# Side-chain choices for a nanobody against a DUF2249 protein

A methionine on a β-strand offers its flexible, nonpolar side chain at this site on the DUF2249 domain-containing protein of Sulfobacillus thermosulfidooxidans. Around it lie aliphatic residues, glutamines and several charged groups.

Target sequence: MIIQKKVSQFPAKQRHWHLLEAFDNLAVGDTLILEANHNPAPFIHEFQQLRRGGMVQMDEEGPKRWIFRLIKLQEDSERPMPLL

Starting nanobody: EVQLVESGGGLVQPGGSLRLSCAASGFTFSDYLMYWVRQAPGKGLEWVAVINKDGDQTQYVDSVKGRFTISRDNAKKSLYLQMNSLRAEDTAVYYCARLPTRYELRKGGGGLGDYRGQGTLVTVSS

Modelled complex:
Amino acid sequence: MIIQKKVSQFPAKQRHWHLLEAFDNLAVGDTLILEANHNPAPFIHEFQQLRRGGMVQMDEEGPKRWIFRLIKLQEDSERPMPLL
Amino acid sequence: EVQLVESGGGLVQPGGSLRLSCAASGFTFSDYLMYWVRQAPGKGLEWVAVINKDGDQTQYVDSVKGRFTISRDNAKKSLYLQMNSLRAEDTAVYYCARLPTRYELRKGGGGLGDYRGQGTLVTVSS
């Protein structure tokens, strides 16, 4: 299944937490396509640290719009959330 | 048109090694996450290894970790799989696969391995 959302559709408060939750709700083999108006590199770095079962594909690299995909390859047994 | 051509398969004894290669053309190879999938006799497709566009992040299915290494050469538009310590359960047809484009996803594509080559057979047997 393929889910498309804008990053701005997630609550600004604790946005990375909500993005990780959206990834966690994917089934294995699903993809979340995200559009952002800011460089998502800080989130992508954090995602790669916190979700071993996912990979990222960057489809569009700014400067006005970033489109990237979070791809669930396997379930993560531990799903920590960012502390601060 | 997109082409992916796998090579390097063959018959090998348990504990042996093989190196698979994949030649890519018809798309900007360096823009895409690439992966190897395999299909054992009578089974479905299983992803094996994945590598990002720059080659600095990889993932492996648990059954091959420590034995298989995925790599790429963007200048040569080539993807590789080094397979060491091969086991009977590694017997399969191995396919090189490109991640679908967003356009292909919108047209109903995007299953695992939908954009793969013809495959190369690896048989691990005594």

All structures and binding effects described here are computed, not measured. Numbering is sequential along each chain and follows no antibody scheme. Target residues are labelled as such, and all others belong to the binder.

Initially, Leu33 in CDR1 and Val50 and Gln59 in CDR2 gather around target Met55. Framework Trp47 meets target Leu73 and Gln74, while CDR3 covers the strands around target Arg69. Each design is compared with its parent, the best sequence up to that point.

## 1. L33F/L99I

With L33F/L99I, predicted affinity is much lower. In the parent, Leu33 lies against target Met55 and Gln57, and Leu99 in CDR3 against target Gln57, Arg69 and Ile71. An aromatic ring or a β-branched chain may fit poorly here, but the mutant has no reliable pose to check.

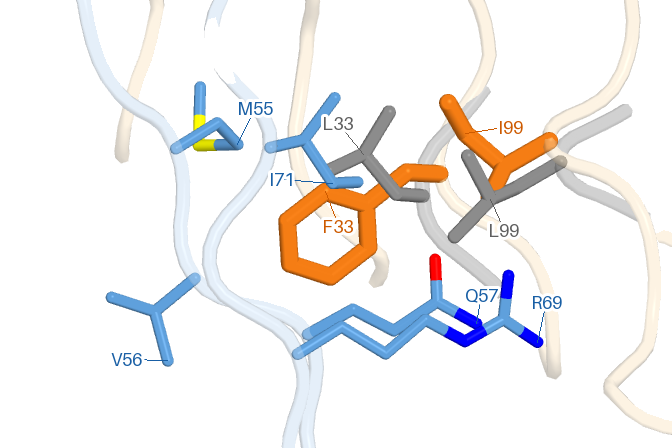
L33F/L99I near target Met55, Gln57 and Arg69, with old side chains gray, new ones orange and target residues blue. Throughout, dashed lines are the polar contacts of just the one model drawn; only those that persist from model to model count as bonds in the text.

## 2. Q57R/Q59Y

The CDR2 pair Q57R/Q59Y is predicted to impair binding. Binder Gln57 hydrogen-bonds to target Gln48 on a helix, and Gln59 to the loop backbone of target Arg52 and Gly54. Both amides are removed, and the model is too uncertain to show what replaces their bonds.

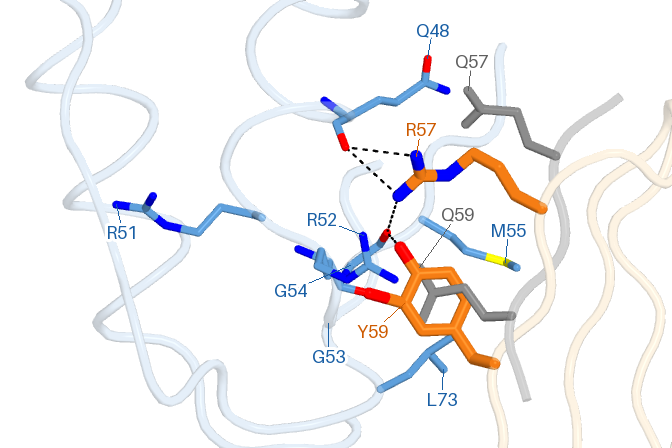
Q57R/Q59Y beside target Gln48, Arg52, Gly54 and Met55.

## 3. Y32T/N52F

Y32T/N52F is predicted to be strongly deleterious. Tyr32 in CDR1 only grazes target Gln57, as Asn52 in CDR2 does target Met55. Such marginal contacts do not explain the loss, and no dependable mutant complex emerges.

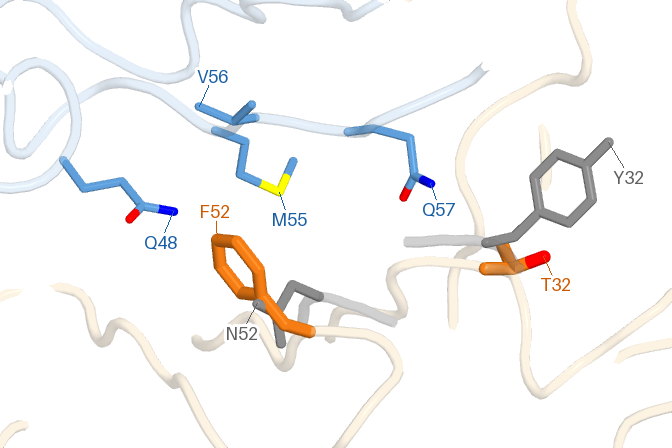
Y32T/N52F with target Gln48, Met55 and Gln57.

## 4. L33W/N52F

The predicted effect of L33W/N52F is strongly negative. Two large aromatics replace smaller residues next to target Met55. Crowding is plausible, although the binder cannot be placed with confidence.

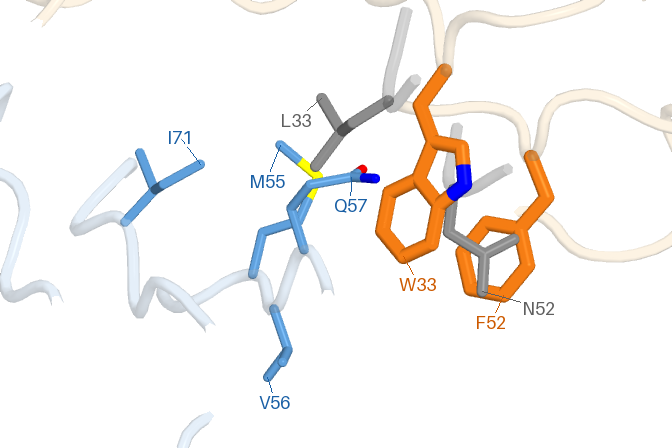
L33W/N52F near target Met55, Val56 and Gln57.

## 5. Q59S/L105Y

Q59S/L105Y gives far lower predicted affinity. Serine is probably too short to cover target Gly53, Met55 and Leu73 as Gln59 does. In CDR3, tyrosine adds bulk where Leu105 meets target Ile2 and Arg69. Without a trustworthy pose, either remains suspect.

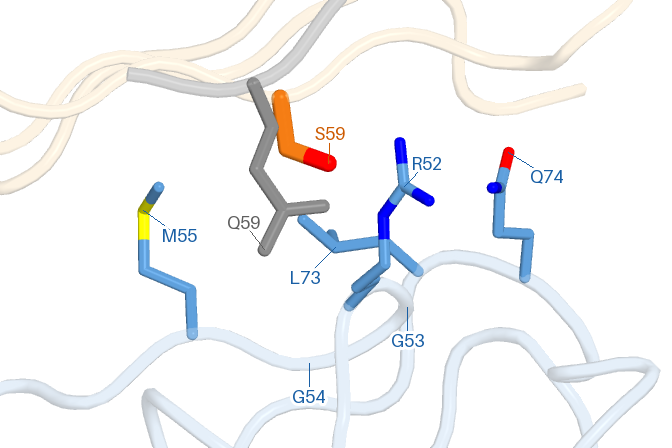
Q59S beside target Arg52, Gly53, Gly54 and Leu73.

## 6. L33I/R102H

L33I/R102H is predicted to impair binding severely. Arg102 in CDR3 forms salt bridges with target Asp59 and Glu60 and rests against target Ile33 and Ile67. Histidine has less reach, while isoleucine at 33 moves a branch closer to the backbone. Either could loosen the packing, but the new geometry is unresolved.

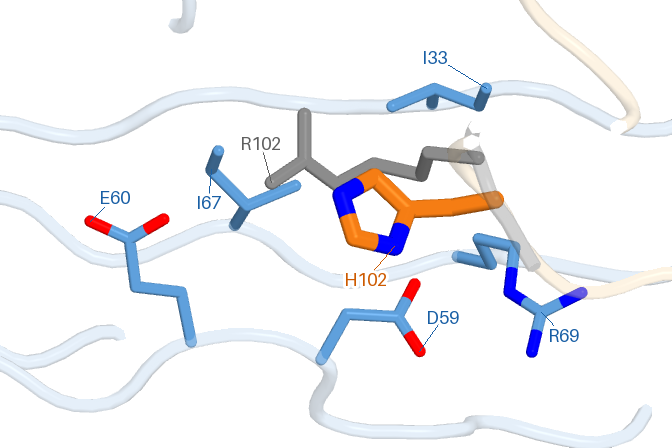
R102H among target Ile33, Asp59, Glu60 and Ile67.

## 7. L99V/P100A

For L99V/P100A, the predicted effect is negative. Valine shortens the side chain that reaches target Gln57, Arg69 and Ile71. Pro100 bonds to target Arg69 through its backbone, which alanine could also do, though with less restraint on CDR3. No reliable pose tests this, and the starting sequence remains the parent.

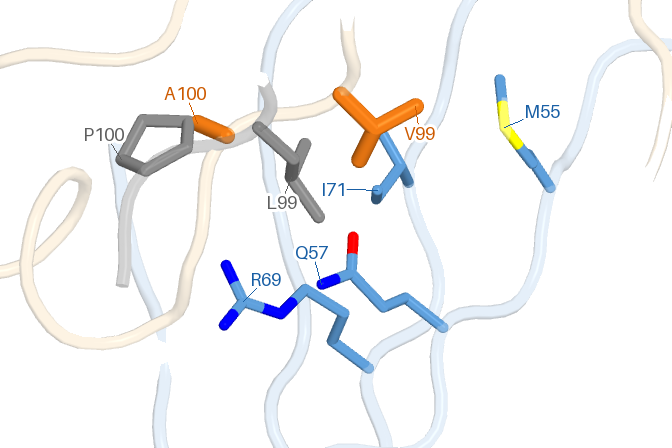
L99V/P100A near target Gln57, Arg69 and Ile71.

## 8. D31S/Q57R

D31S/Q57R is predicted to be beneficial, and both mutations carry forward. Ser31 in CDR1 keeps the backbone hydrogen bond to target Gln57. Arg57 gives up the hydrogen bond to target Gln48 but lies against both that residue and target Met55. The salt bridge from Lys53 to target Glu61 disappears.

Arginine's longer chain may compensate by covering more of the methionine. Its presence here also points suspicion at Q59Y in design 2, though neither design isolates it.

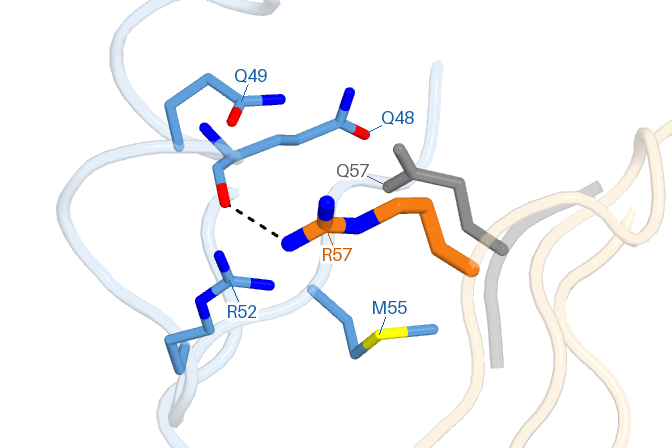
Q57R beside target Gln48, Arg52 and Met55.

## 9. L33I/R57G

Against the new parent, L33I/R57G has much lower predicted affinity. Glycine removes the side chain covering target Gln48 and Met55, while isoleucine reshapes another neighbour of that methionine. Lost packing is a reasonable guess, since the complex cannot be modelled confidently.

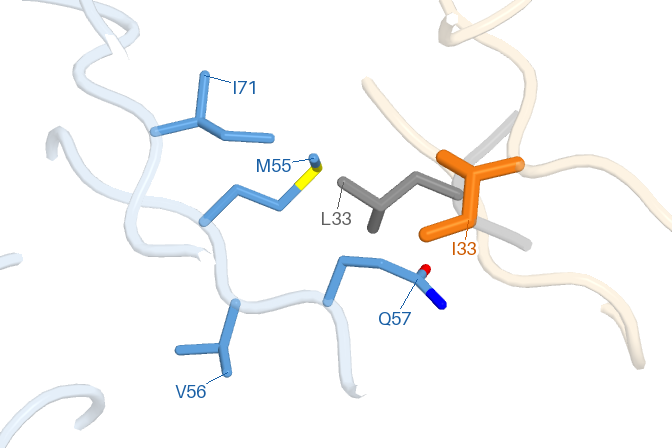
L33I near target Met55, Val56 and Gln57.

## 10. Y32N/Q59F

Y32N/Q59F is predicted to be deleterious. Position 32 stays peripheral. Phe59 touches target Arg52, Gly53, Leu73 and Gln74 but cannot make glutamine's hydrogen bonds. Target Gln74 also loses its contact with Trp47 and its bond to the Tyr60 backbone, and Arg102 loses its salt bridge to target Asp59. The ring may fit only at its neighbours' expense.

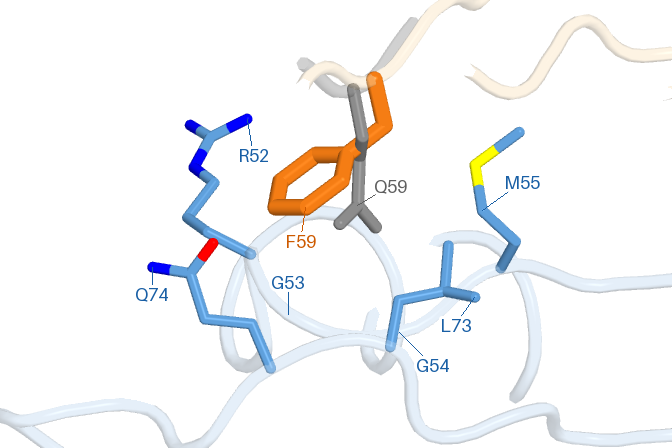
Q59F with target Arg52, Gly53, Leu73 and Gln74.

## 11. R102Y/L105I

Predicted affinity is higher with R102Y/L105I, which becomes the parent. Tyr102 gives up the salt bridges, stays against target Ile33, Asp59 and Ile67, and gains a hydrogen bond to target Gln4. A ring with a polar tip seems to suit this mixed surface.

Ile105 keeps target Arg69, and its contact with target Ile2, absent here, appears in other models. Elsewhere, Leu33 gains target Val56 and Gln59 loses a bond to target Gln74. Neither mutation can be credited alone.

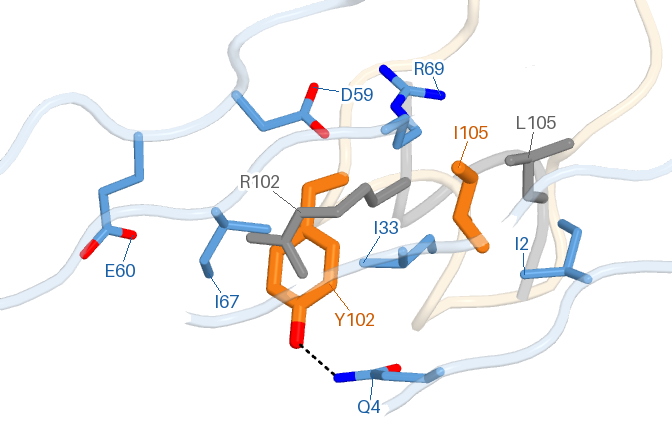
R102Y/L105I among target Ile2, Gln4, Ile33, Asp59 and Arg69.

## 12. Y32S/Q59L

Y32S/Q59L is predicted to improve binding greatly, and both mutations are kept. Ser32, like tyrosine, only brushes target Gln57. Leu59 forfeits glutamine's bonds to the target backbone and settles against target Gly53, Leu73 and Gln74. Meanwhile, Arg57 gains hydrogen bonds to the backbone of target Arg51 and Gly54.

One reading is a division of labour, with leucine supplying nonpolar contact while arginine satisfies the loop's carbonyls. Ser32 may also contribute.

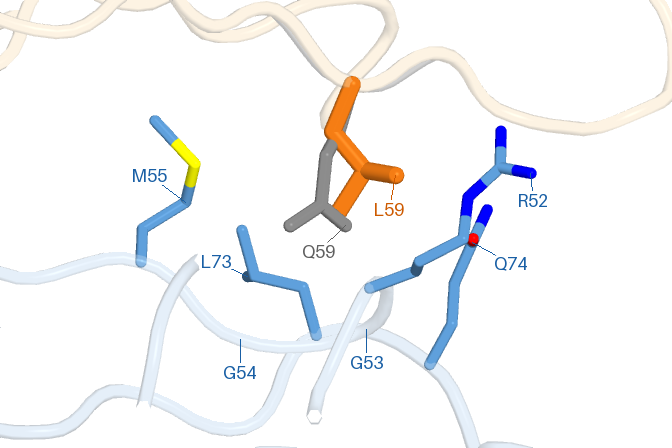
Q59L beside target Gly53, Leu73 and Gln74.

## 13. S32H/L33Q

S32H/L33Q has a negative predicted effect. His32 remains at the margin. Gln33 keeps the backbone bond to target Gln57 and the contact with target Met55, but loses leucine's packing against target Val56 and Gln57. Leu99 also loses target Gln57. A polar amide appears to fill this space less well.

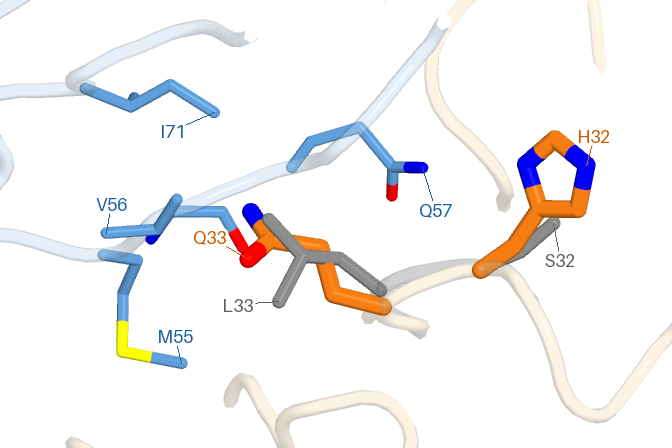
S32H/L33Q near target Met55, Val56 and Gln57.

## 14. L33Q/R57S

Predicted affinity is far lower for L33Q/R57S. Glutamine again replaces the central leucine, and serine probably cannot span the backbone of target Gln48, Arg51 and Gly54 as Arg57 does. That would fit a larger loss than in design 13, though the pose is uncertain.

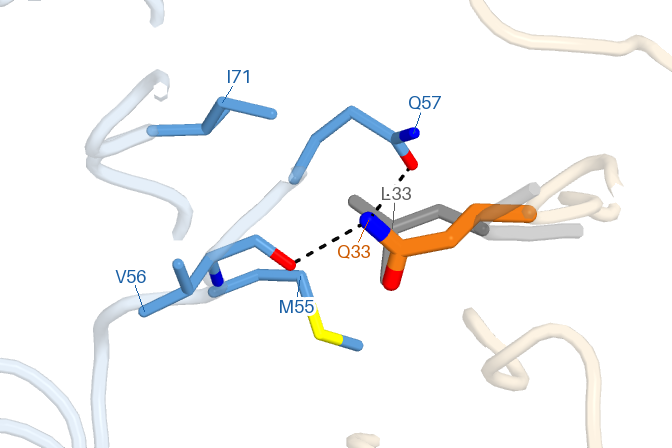
L33Q with target Met55, Gln57 and Ile71.

## 15. L59Y/G113P

L59Y/G113P is predicted to be highly deleterious. The binder adopts a different pose, with Tyr59 meeting target Ile71 and Leu73 and leaving target Gly53 and Gln74. Position 113 in CDR3 has no persistent target contact before or after, so any effect of proline is probably on loop shape.

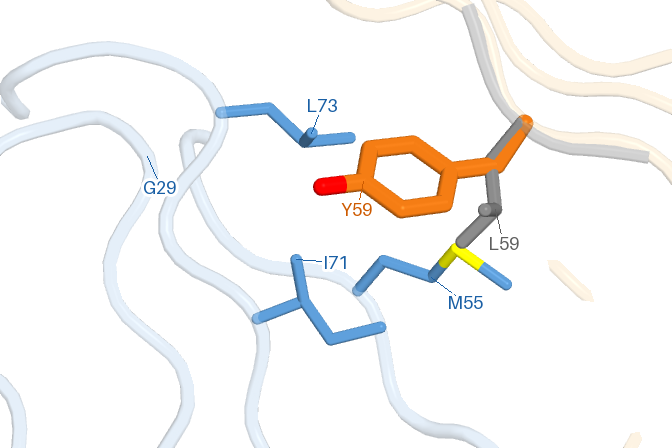
L59Y near target Met55, Ile71 and Leu73, with the old binder overlaid on the new pose.

## 16. L33W/L59Y

The predicted effect of L33W/L59Y is sharply negative. Large aromatics replace the leucines facing target Met55 and Leu73. No credible pose results, but excess bulk would be consistent with the earlier aromatic variants at both positions.

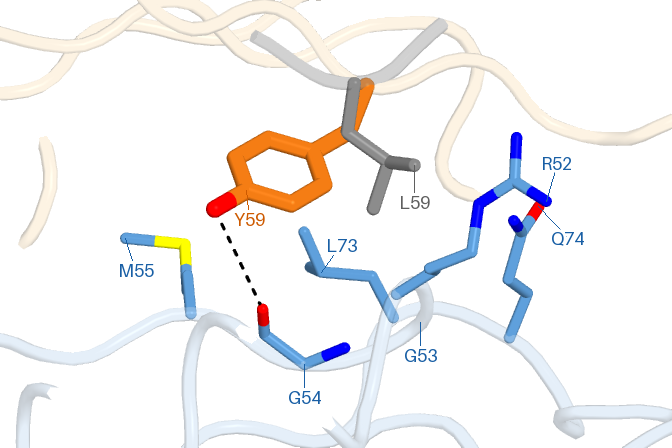
L59Y beside target Gly53, Met55, Leu73 and Gln74.

## 17. L33W/I105L

L33W/I105L is predicted to impair binding greatly. Yet Trp33 retains leucine's partners and adds a bond to the backbone of target Val56. Leu105 adds target Ile33, and Leu99 gains target Met55 as Arg57 loses it. These contacts do not explain so large a drop, though strain from accommodating tryptophan might.

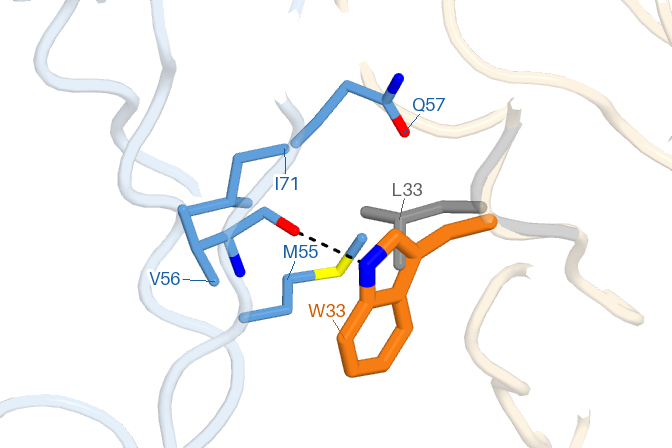
L33W near target Met55, Val56 and Gln57.

## 18. Y102W/I105M

With Y102W/I105M, predicted affinity is lower. Trp102 still covers target Ile33, Asp59 and Ile67, and Met105 meets target Ile2 and Arg69 as isoleucine does. The visible loss is tyrosine's hydrogen bond to target Gln4, although methionine's flexibility could also carry a cost.

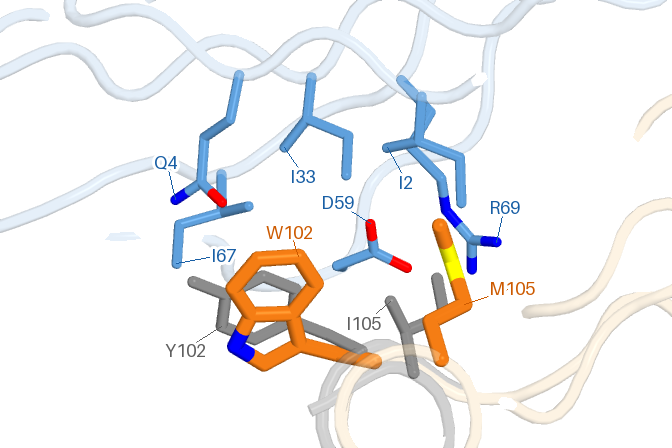
Y102W/I105M among target Ile2, Gln4, Ile67 and Arg69.

## What this target wants from a binder

Design 12 ranks best overall, combining D31S/Y32S/Q57R/Q59L/R102Y/L105I. Its predicted affinity is far higher than the starting nanobody's, and its interface is modelled with confidence.

Final sequence: EVQLVESGGGLVQPGGSLRLSCAASGFTFSSSLMYWVRQAPGKGLEWVAVINKDGDRTLYVDSVKGRFTISRDNAKKSLYLQMNSLRAEDTAVYYCARLPTYYEIRKGGGGLGDYRGQGTLVTVSS

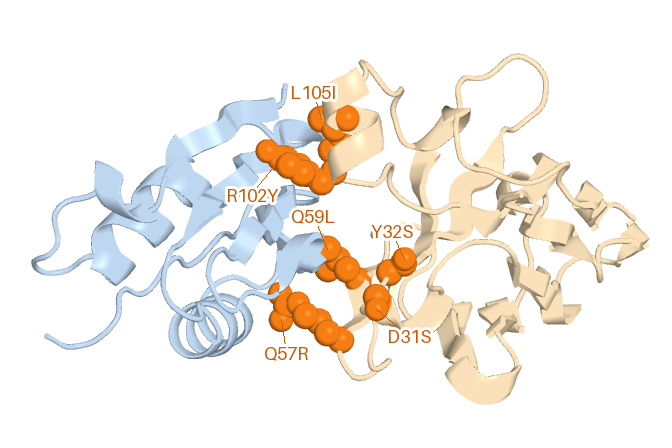
The final complex, with the target pale blue, the binder pale orange and side chains that differ from the start as orange spheres.

At the centre, the predictions favor aliphatic side chains: Leu33 on target Met55, Val56 and Gln57, supported by Val50 and Leu99. The backbones of Ser31 and Leu33 bond to target Gln57, and that of Pro100 to target Arg69.

In CDR2, they favor a long hydrogen-bond donor at 57, where arginine reaches the backbone of target Gln48, Arg51 and Gly54, together with leucine at 59. That leucine joins Tyr35, Trp47 and Val50 around target Leu73. In CDR3, they favor Tyr102, with its ring on target Ile33 and Ile67 and its hydroxyl toward target Gln4, paired with Ile105. Salt bridges at 102 appear dispensable.

The predictions argue against replacing Leu33 with aromatic, β-branched or polar residues, putting aromatics or serine at 59, or cutting 57 down to glycine or serine. Because every mutation comes paired with another, these preferences are inferred from patterns across designs, and they are firmest at 33 and 59, where the most alternatives appear.